Biochemist: The target is a peptidase M48 domain-containing protein from Bdellovibrionota.

Target sequence: MFEVLKSLRPKKAHNKAAMIKRFMAHPEHQWFAKDPSLSRLMTIFCDSWTKEVYDYLATGNEVLIIAGQGHLACAMSSVKQTNIILAFPDLVQILRSASPMRGVAILAHELGHLINNHSTRKISAIEAQIEADKLAFDMGFGRDLEQVLLEHEHSVDCRVRVARLTQMYYSKLT

Starting minibinder: MKKKKLSKLTPEDFQEIYKEFEKKLKKLRKKLSPKEREDIVGLKVEYNGIPFYVFTFPPLDEE

Predicted structure:
Amino acid sequence: MFEVLKSLRPKKAHNKAAMIKRFMAHPEHQWFAKDPSLSRLMTIFCDSWTKEVYDYLATGNEVLIIAGQGHLACAMSSVKQTNIILAFPDLVQILRSASPMRGVAILAHELGHLINNHSTRKISAIEAQIEADKLAFDMGFGRDLEQVLLEHEHSVDCRVRVARLTQMYYSKLT
Amino acid sequence: MKKKKLSKLTPEDFQEIYKEFEKKLKKLRKKLSPKEREDIVGLKVEYNGIPFYVFTFPPLDEE
Repeated sequence: MFEVLKSLRPKKAHNKAAMIKRFMAHPEHQWFAKDPSLSRLMTIFCDSWTKEVYDYLATGNEVLIIAGQGHLACAMSSVKQTNIILAFPDLVQILRSASPMRGVAILAHELGHLINNHSTRKISAIEAQIEADKLAFDMGFGRDLEQVLLEHEHSVDCRVRVARLTQMYYSKLT
Repeated sequence: MKKKKLSKLTPEDFQEIYKEFEKKLKKLRKKLSPKEREDIVGLKVEYNGIPFYVFTFPPLDEE
């Protein structure tokens, strides 16, 4: 039984632990990997990768998280599998705060844009945001994401996204 | 400036792409009502002849 299950695994990138080790060792990731508090949070981020994220990375879709200057975070993609998340100083401030998992949830949201191929799909703005939010929920950061969205209750988009997260929780519980 | 191959892009290049995104967003905010801005999730930005798509966490109508 166990030997049959082993033979069904993808050969190159089936070992999640090895993929996480490679991610944390990447030269461009040393800005968080060398910082004990950020490293712990990013280890949680990686440990929370869903099967969908794991499969995406295993097929050669490398994602780099690079420090930059801007507001919170962004995701960048191009037609040639460029997968970049820029993390900005105010996001890092959230990661160092009393509620750091809010920052991890934002990073998971940005990863959601990449794994859902929003650059190549015809999709409405709100549905793209909901798909990205769903990855953060599936990774276990739904409550943390909700906290961030509730800080923008004046936004119709954010109120819709909170309602959709609530529906995801009810679906999960049933 | 000369085109770079996608595989040779550096962190500085991605920071420049973000700056071009911000410039484009500022122009759109001046032209679009708050309601029209609610429907913008990502923007296409050309950098060295390569199209990039930039997505943010908050709706682009947020300040």

All structures and binding effects here are computed, not measured.

The first mutant combines Tyr18→Phe, Tyr53→Lys and Phe55→Trp. Binder Tyr18 hydrogen-bonds to the target's His71 backbone, while strand residues Tyr53 and Phe55 touch target Ser119. Is it predicted to strengthen or weaken binding?

Structural biologist: Neither; predicted binding stays about the same. Phe18 loses that bond but keeps its packing. Lys53 and Trp55 still pair with target Ser77 and Ala75 through their backbones, which may explain the tolerance.

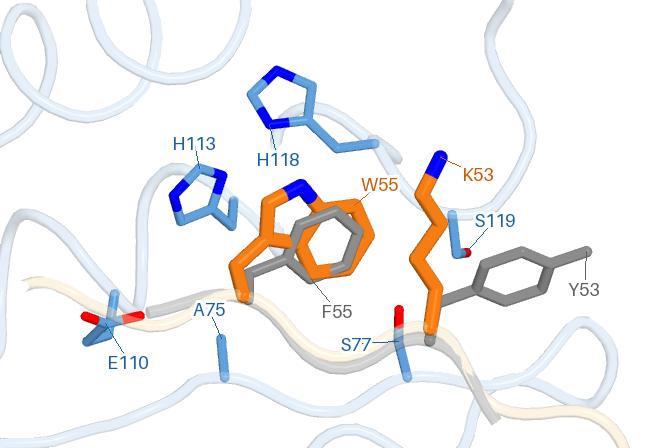
Phe55→Trp and Tyr53→Lys near Ala75, Ser77 and Ser119, with old side chains gray, new ones orange and target residues blue. Only one of the repeated predictions is pictured each time, with dashes for its possible hydrogen bonds; a bond that most other predictions lack is treated as absent in the text.

Biochemist: Helix residue Ile17 touches target Met76, and Phe55 also meets His113 and His118. How would Ile17→Val with Phe55→His change the interaction?

Structural biologist: It likely wouldn't, by prediction. Both smaller side chains still reach those partners.

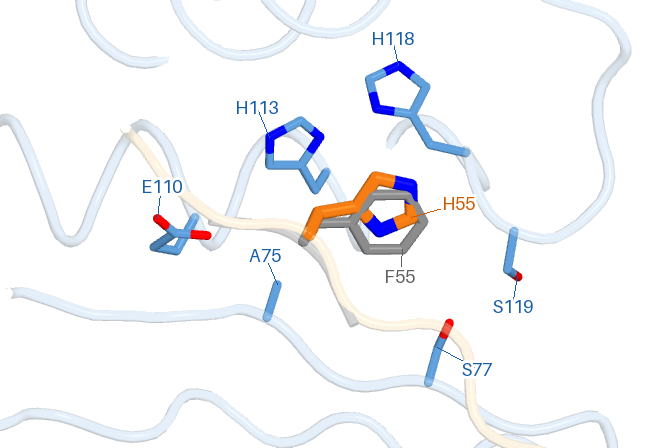
Phe55→His beside target His113 and His118.

Biochemist: Give a verdict on Ile17→Pro with Pro58→Ala, where loop residue Pro58 rests against target Leu72: tighter, looser or the same?

Structural biologist: Looser, as modelled. Pro17 still touches Met76, but Ala58 loses Leu72. Proline may also strain the helix, so either could be responsible.

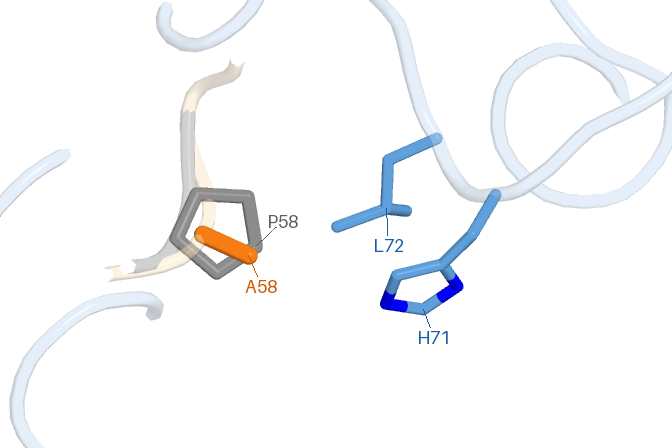
Pro58→Ala near target His71 and Leu72.

Biochemist: Binder Phe57 sits among target Ile106, His109, Leu145, Val148 and Leu149, its backbone bonded to Glu110, Gln129 and Arg161. Would Phe55→Leu with Phe57→Trp bind weaker or stronger than the parent?

Structural biologist: Weaker, the prediction says. Leu55 keeps most contacts, but Trp57 loses all three hydrogen bonds. Its larger ring may displace the backbone.

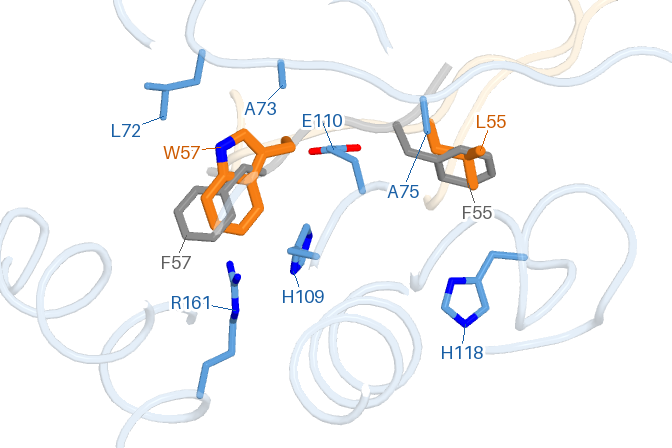
Phe57→Trp and Phe55→Leu near target His109, Glu110 and His118.

Biochemist: Helix residue Phe14 covers target Ile66, Met76 and Ile84, and strand residue Val54 touches Cys74 and Met76. Do Phe14→Lys, Val54→Asn and, in the pocket, Phe57→Tyr improve recognition?

Structural biologist: No, predicted recognition worsens greatly, and no reliable bound arrangement emerges. All three put polar groups against greasy surfaces, a plausible cause.

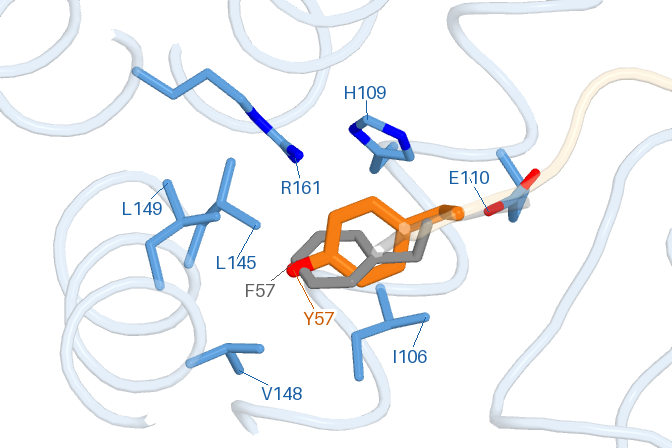
Phe57→Tyr near target Ile106, Leu145 and Val148.

Biochemist: Are Phe14→Gln, Phe55→Leu and Thr56→Gln predicted to strengthen or weaken binding? Thr56's backbone bonds to target Gln129.

Structural biologist: To weaken it greatly, again leaving the binder's placement uncertain. Losing the ring at 14 is a shared suspect, though never tested alone.

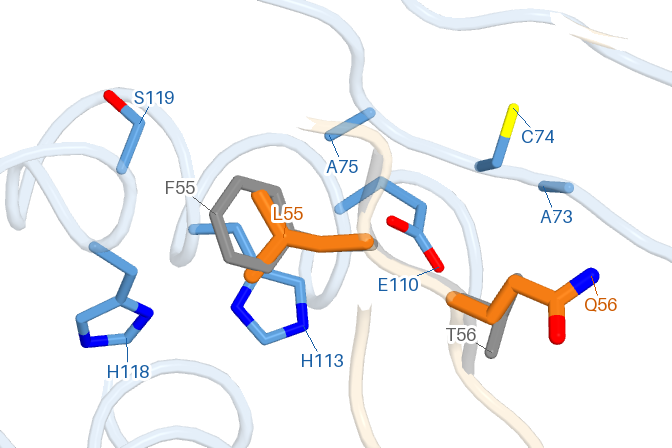
Phe55→Leu and Thr56→Gln near target Ala75 and His113.

Biochemist: In a binder loop, Ile40 grazes target Ala125, and Val41 touches Ala125 and Gln129. How would Ile40→Leu, Val41→Thr and Phe55→His change things?

Structural biologist: Hardly at all, in the model. Leu40 gains a backbone bond to Ala125, and Thr41 shifts to target Lys122 and Ile123, perhaps an even trade.

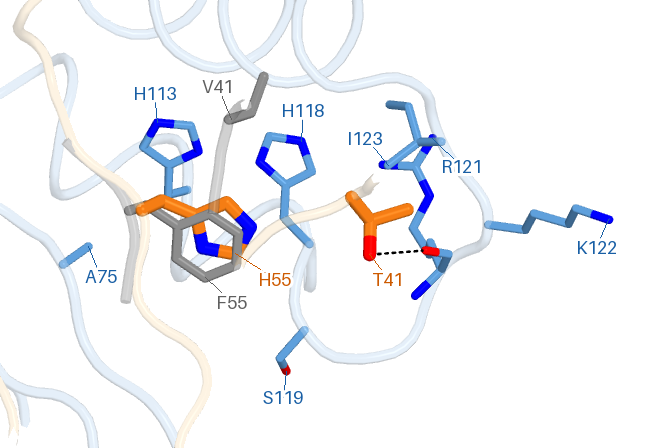
Phe55→His and Val41→Thr near target His118, Lys122 and Ile123.

Biochemist: Your verdict on Phe14→Tyr, Phe55→His and Pro58→Ile, at the Ile66 patch, the histidine pair and Leu72 respectively?

Structural biologist: Tighter, as predicted, so this becomes the parent. Tyr14 keeps the hydrophobic contacts, and Ile58 reaches target His71, His152 and Cys158 besides Leu72. That added packing may help, although the substitutions aren't separated.

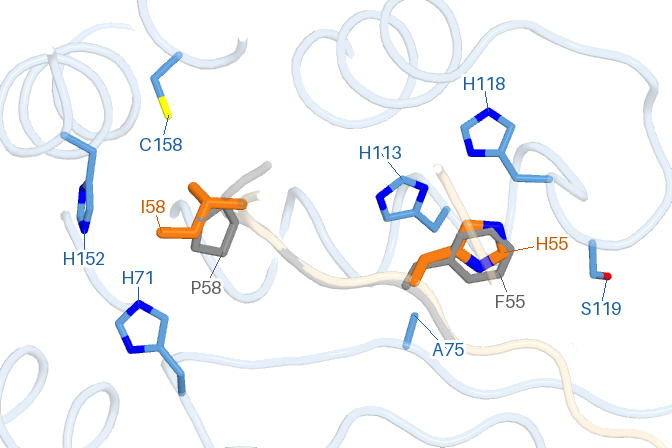
Phe55→His and Pro58→Ile near target His118, His71, His152 and Cys158.

Biochemist: Binder Glu38 and Ile40 only brush target Ala125, and Ile50 brushes Ser78. Would Glu38→Tyr, Ile40→Leu and Ile50→Leu bind weaker or stronger?

Structural biologist: Probably neither; they compute as roughly equal to the parent. Tyr38 finds target Val156 and Asp157, while neither leucine holds a contact. These positions seem peripheral.

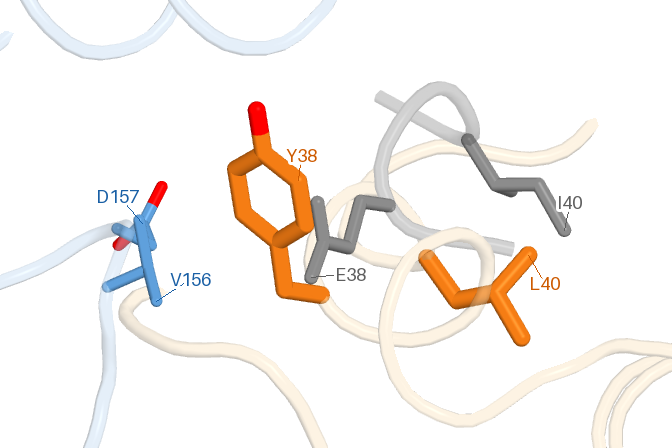
Glu38→Tyr and Ile40→Leu with target Val156 and Asp157.

Biochemist: Do Leu6→Ala, Asp39→Trp and Glu62→Gly improve recognition? Leu6 touches target Gln81; the others skim Ala125 and His154, respectively.

Structural biologist: No; predicted recognition is essentially unaffected. Ala6 lets go and Trp39 meets target Ser124, apparently minor changes at the rim.

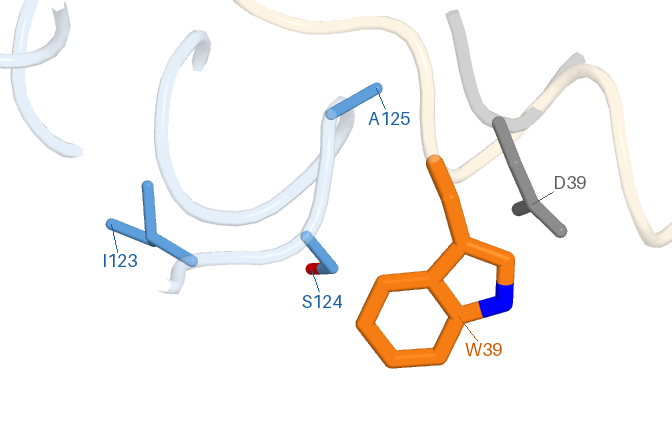
Asp39→Trp beside target Ser124 and Ala125.

Biochemist: Helix residue Gln15 bonds to the target's Gln69 backbone, and Phe57 fills its pocket. Is Gln15→Asn with Phe57→Val predicted to strengthen or weaken binding?

Structural biologist: Neither, noticeably. Asn15 preserves the bond. Val57 loses Leu145, Val148 and Leu149 but keeps backbone bonds to Glu110 and Arg161, which may matter more than filling the pocket.

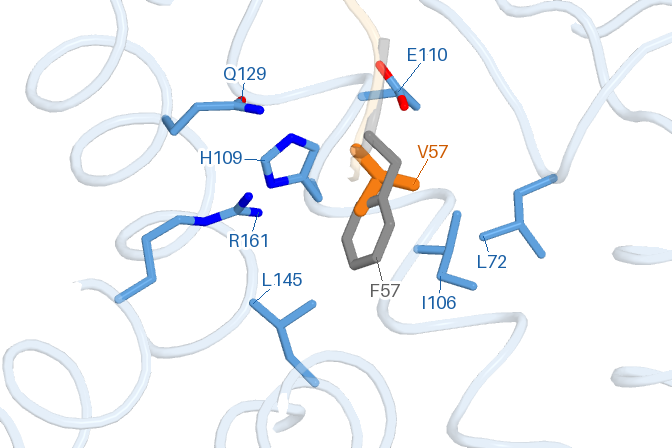
Phe57→Val near target Ile106, Glu110 and Arg161.

Biochemist: How would Ile17→Phe, against Met76, and Leu60→Tyr, in the loop touching target His71, change the interaction?

Structural biologist: They would weaken it sharply, by prediction. Phe17 retains Met76, but Tyr60 loses His71. That loss or crowding at 17 might contribute.

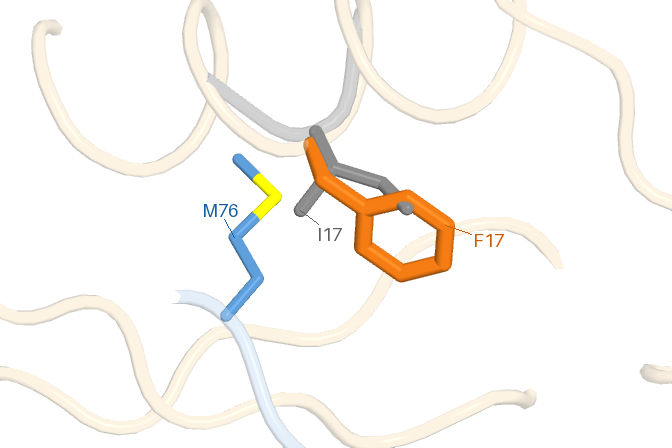
Ile17→Phe beside target Met76.

Biochemist: Val41 now touches Ala125, and Tyr53 lies against Ser119. Tighter, looser or the same with Val41→Thr and Tyr53→Met?

Structural biologist: Tighter in the model, making this the parent. Thr41 moves to Gln129, and Met53 keeps tyrosine's partners. The contacts don't readily explain the gain.

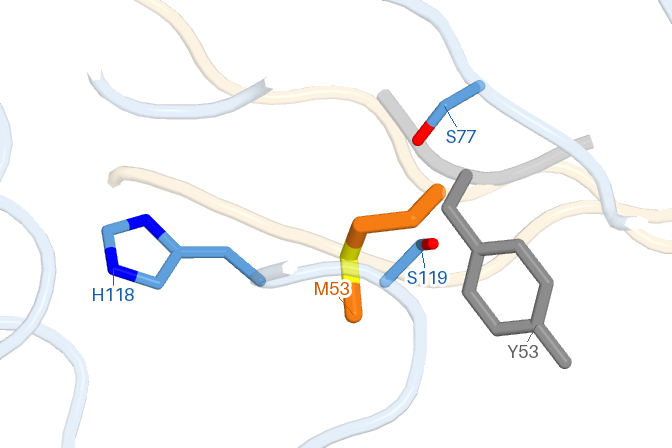
Tyr53→Met beside target Ser77 and Ser119.

Biochemist: At those same contacts, would Thr41→Gln with Met53→Gln bind weaker or stronger?

Structural biologist: Weaker, going by the prediction. Gln53 keeps its partners, but Gln41 only grazes Gln129 and nearby residues. Perhaps a short, branched side chain seats better there.

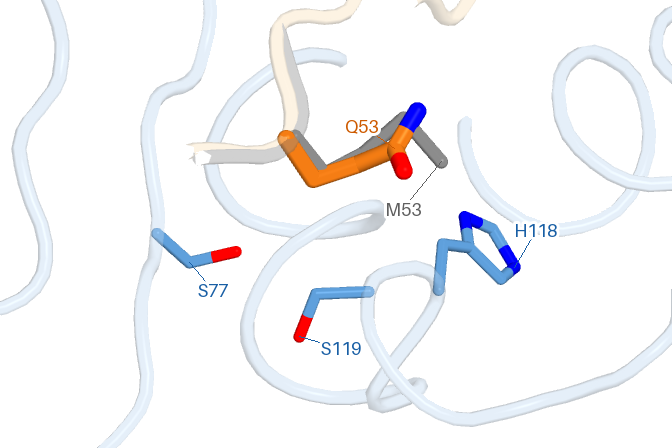
Met53→Gln beside target Ser77 and Ser119.

Biochemist: In the binder's second helix, Pro34 and Lys35 have no lasting target contact, and Glu38 brushes Val156. Do Pro34→Lys, Lys35→Glu and Glu38→Asp improve recognition?

Structural biologist: No; computed recognition is about the same. Only Asp38 reaches the target, and faintly, so these charges probably matter little.

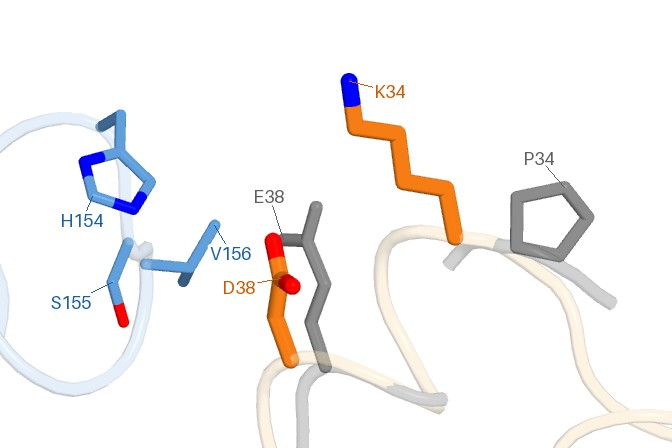
Glu38→Asp and Pro34→Lys with target His154, Ser155 and Val156.

Biochemist: Val54 sits on Cys74 and Met76, Leu60 touches His71, and Asp61 skims target His154. Are Val54→Ser, Leu60→Tyr and Asp61→Glu predicted to strengthen or weaken binding?

Structural biologist: To weaken it greatly. Ser54 scarcely reaches its partners, Tyr60 again disengages, and Glu61 merely brushes target Ser155. Lost hydrophobic packing is the likely cost.

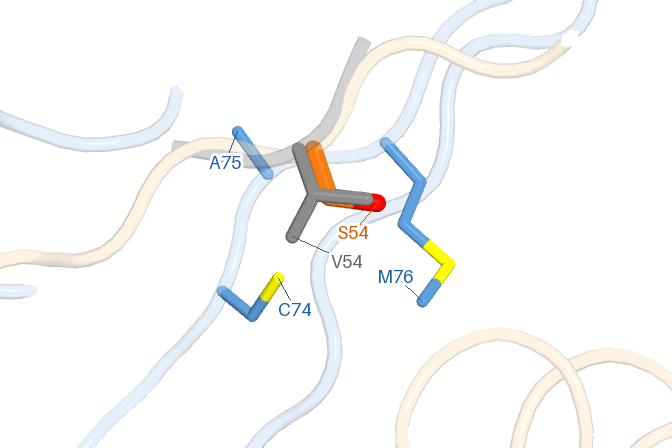
Val54→Ser near target Cys74 and Met76.

Biochemist: Binder Leu9 and Ile50 graze target Gln81, and Pro59 rests on Asp157. How would Leu9→Tyr, Ile50→Val and Pro59→His change the interaction?

Structural biologist: They are expected to weaken it. Tyr9 settles against Gln81 and Val50 stays marginal, but His59 leaves Asp157. Binder Ile58 loses Cys158, and Phe57 a backbone bond to target Ala73, suggesting proline helps shape this loop.

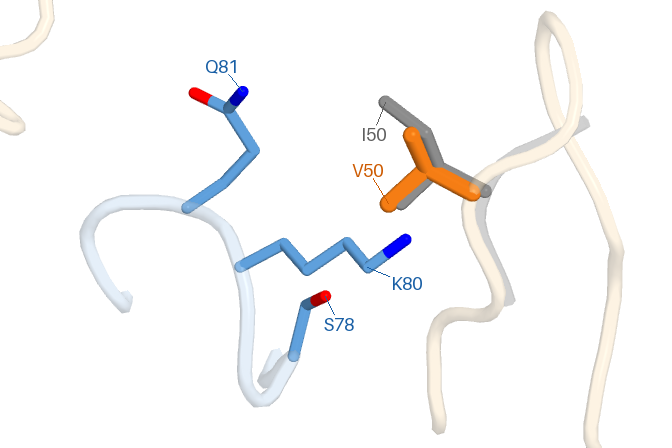
Ile50→Val near target Ser78, Lys80 and Gln81.

Biochemist: Tyr14 covers the Ile66 patch, strand residue Phe52 touches target Ser78 and Gln81, and Ile58 reaches His152 and Cys158. Your verdict on Tyr14→Val, Phe52→Tyr and Ile58→Pro?

Structural biologist: Much looser, as modelled. Val14 loses Ile66, Tyr52 swaps Gln81 for target Thr82, and Pro58 keeps only glancing contacts. Reduced packing at 14 and 58 could both contribute.

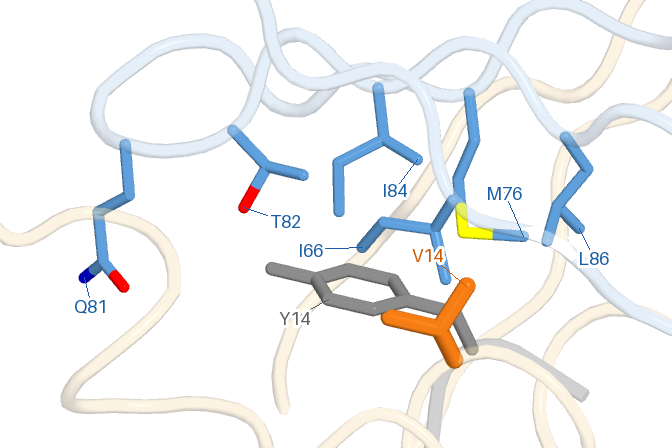
Tyr14→Val near target Ile66, Met76 and Ile84.

Biochemist: Which design comes out best?

Structural biologist: The one carrying Phe14→Tyr, Val41→Thr, Tyr53→Met, Phe55→His and Pro58→Ile. It is predicted to bind far better than the start, with a confidently modelled interface.

Final sequence: MKKKKLSKLTPEDYQEIYKEFEKKLKKLRKKLSPKEREDITGLKVEYNGIPFMVHTFIPLDEE

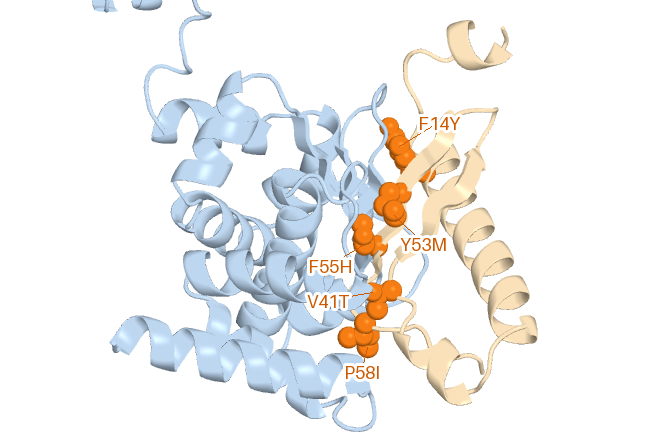
The final complex, target pale blue and binder pale orange, with side chains that differ from the start as orange spheres.

Biochemist: So what does this target want from a binder?

Structural biologist: The predictions favor a strand whose backbone pairs with target Ser77 and Ala75 through binder positions 53 and 55, where side chains can vary; methionine and histidine serve well. Beside it, aromatics at 14 and 18, with Val54, cover the target's hydrophobic surface around Met76. In the following loop, they favor phenylalanine at 57, or a smaller hydrophobe preserving the backbone bonds to Glu110 and Arg161, then Ile58, Pro59 and Leu60. Threonine suits 41.

They argue against non-aromatic residues at 14, polar ones at 54, rings larger than phenylalanine's at 57 and tyrosine at 60, though each warning comes from combined substitutions.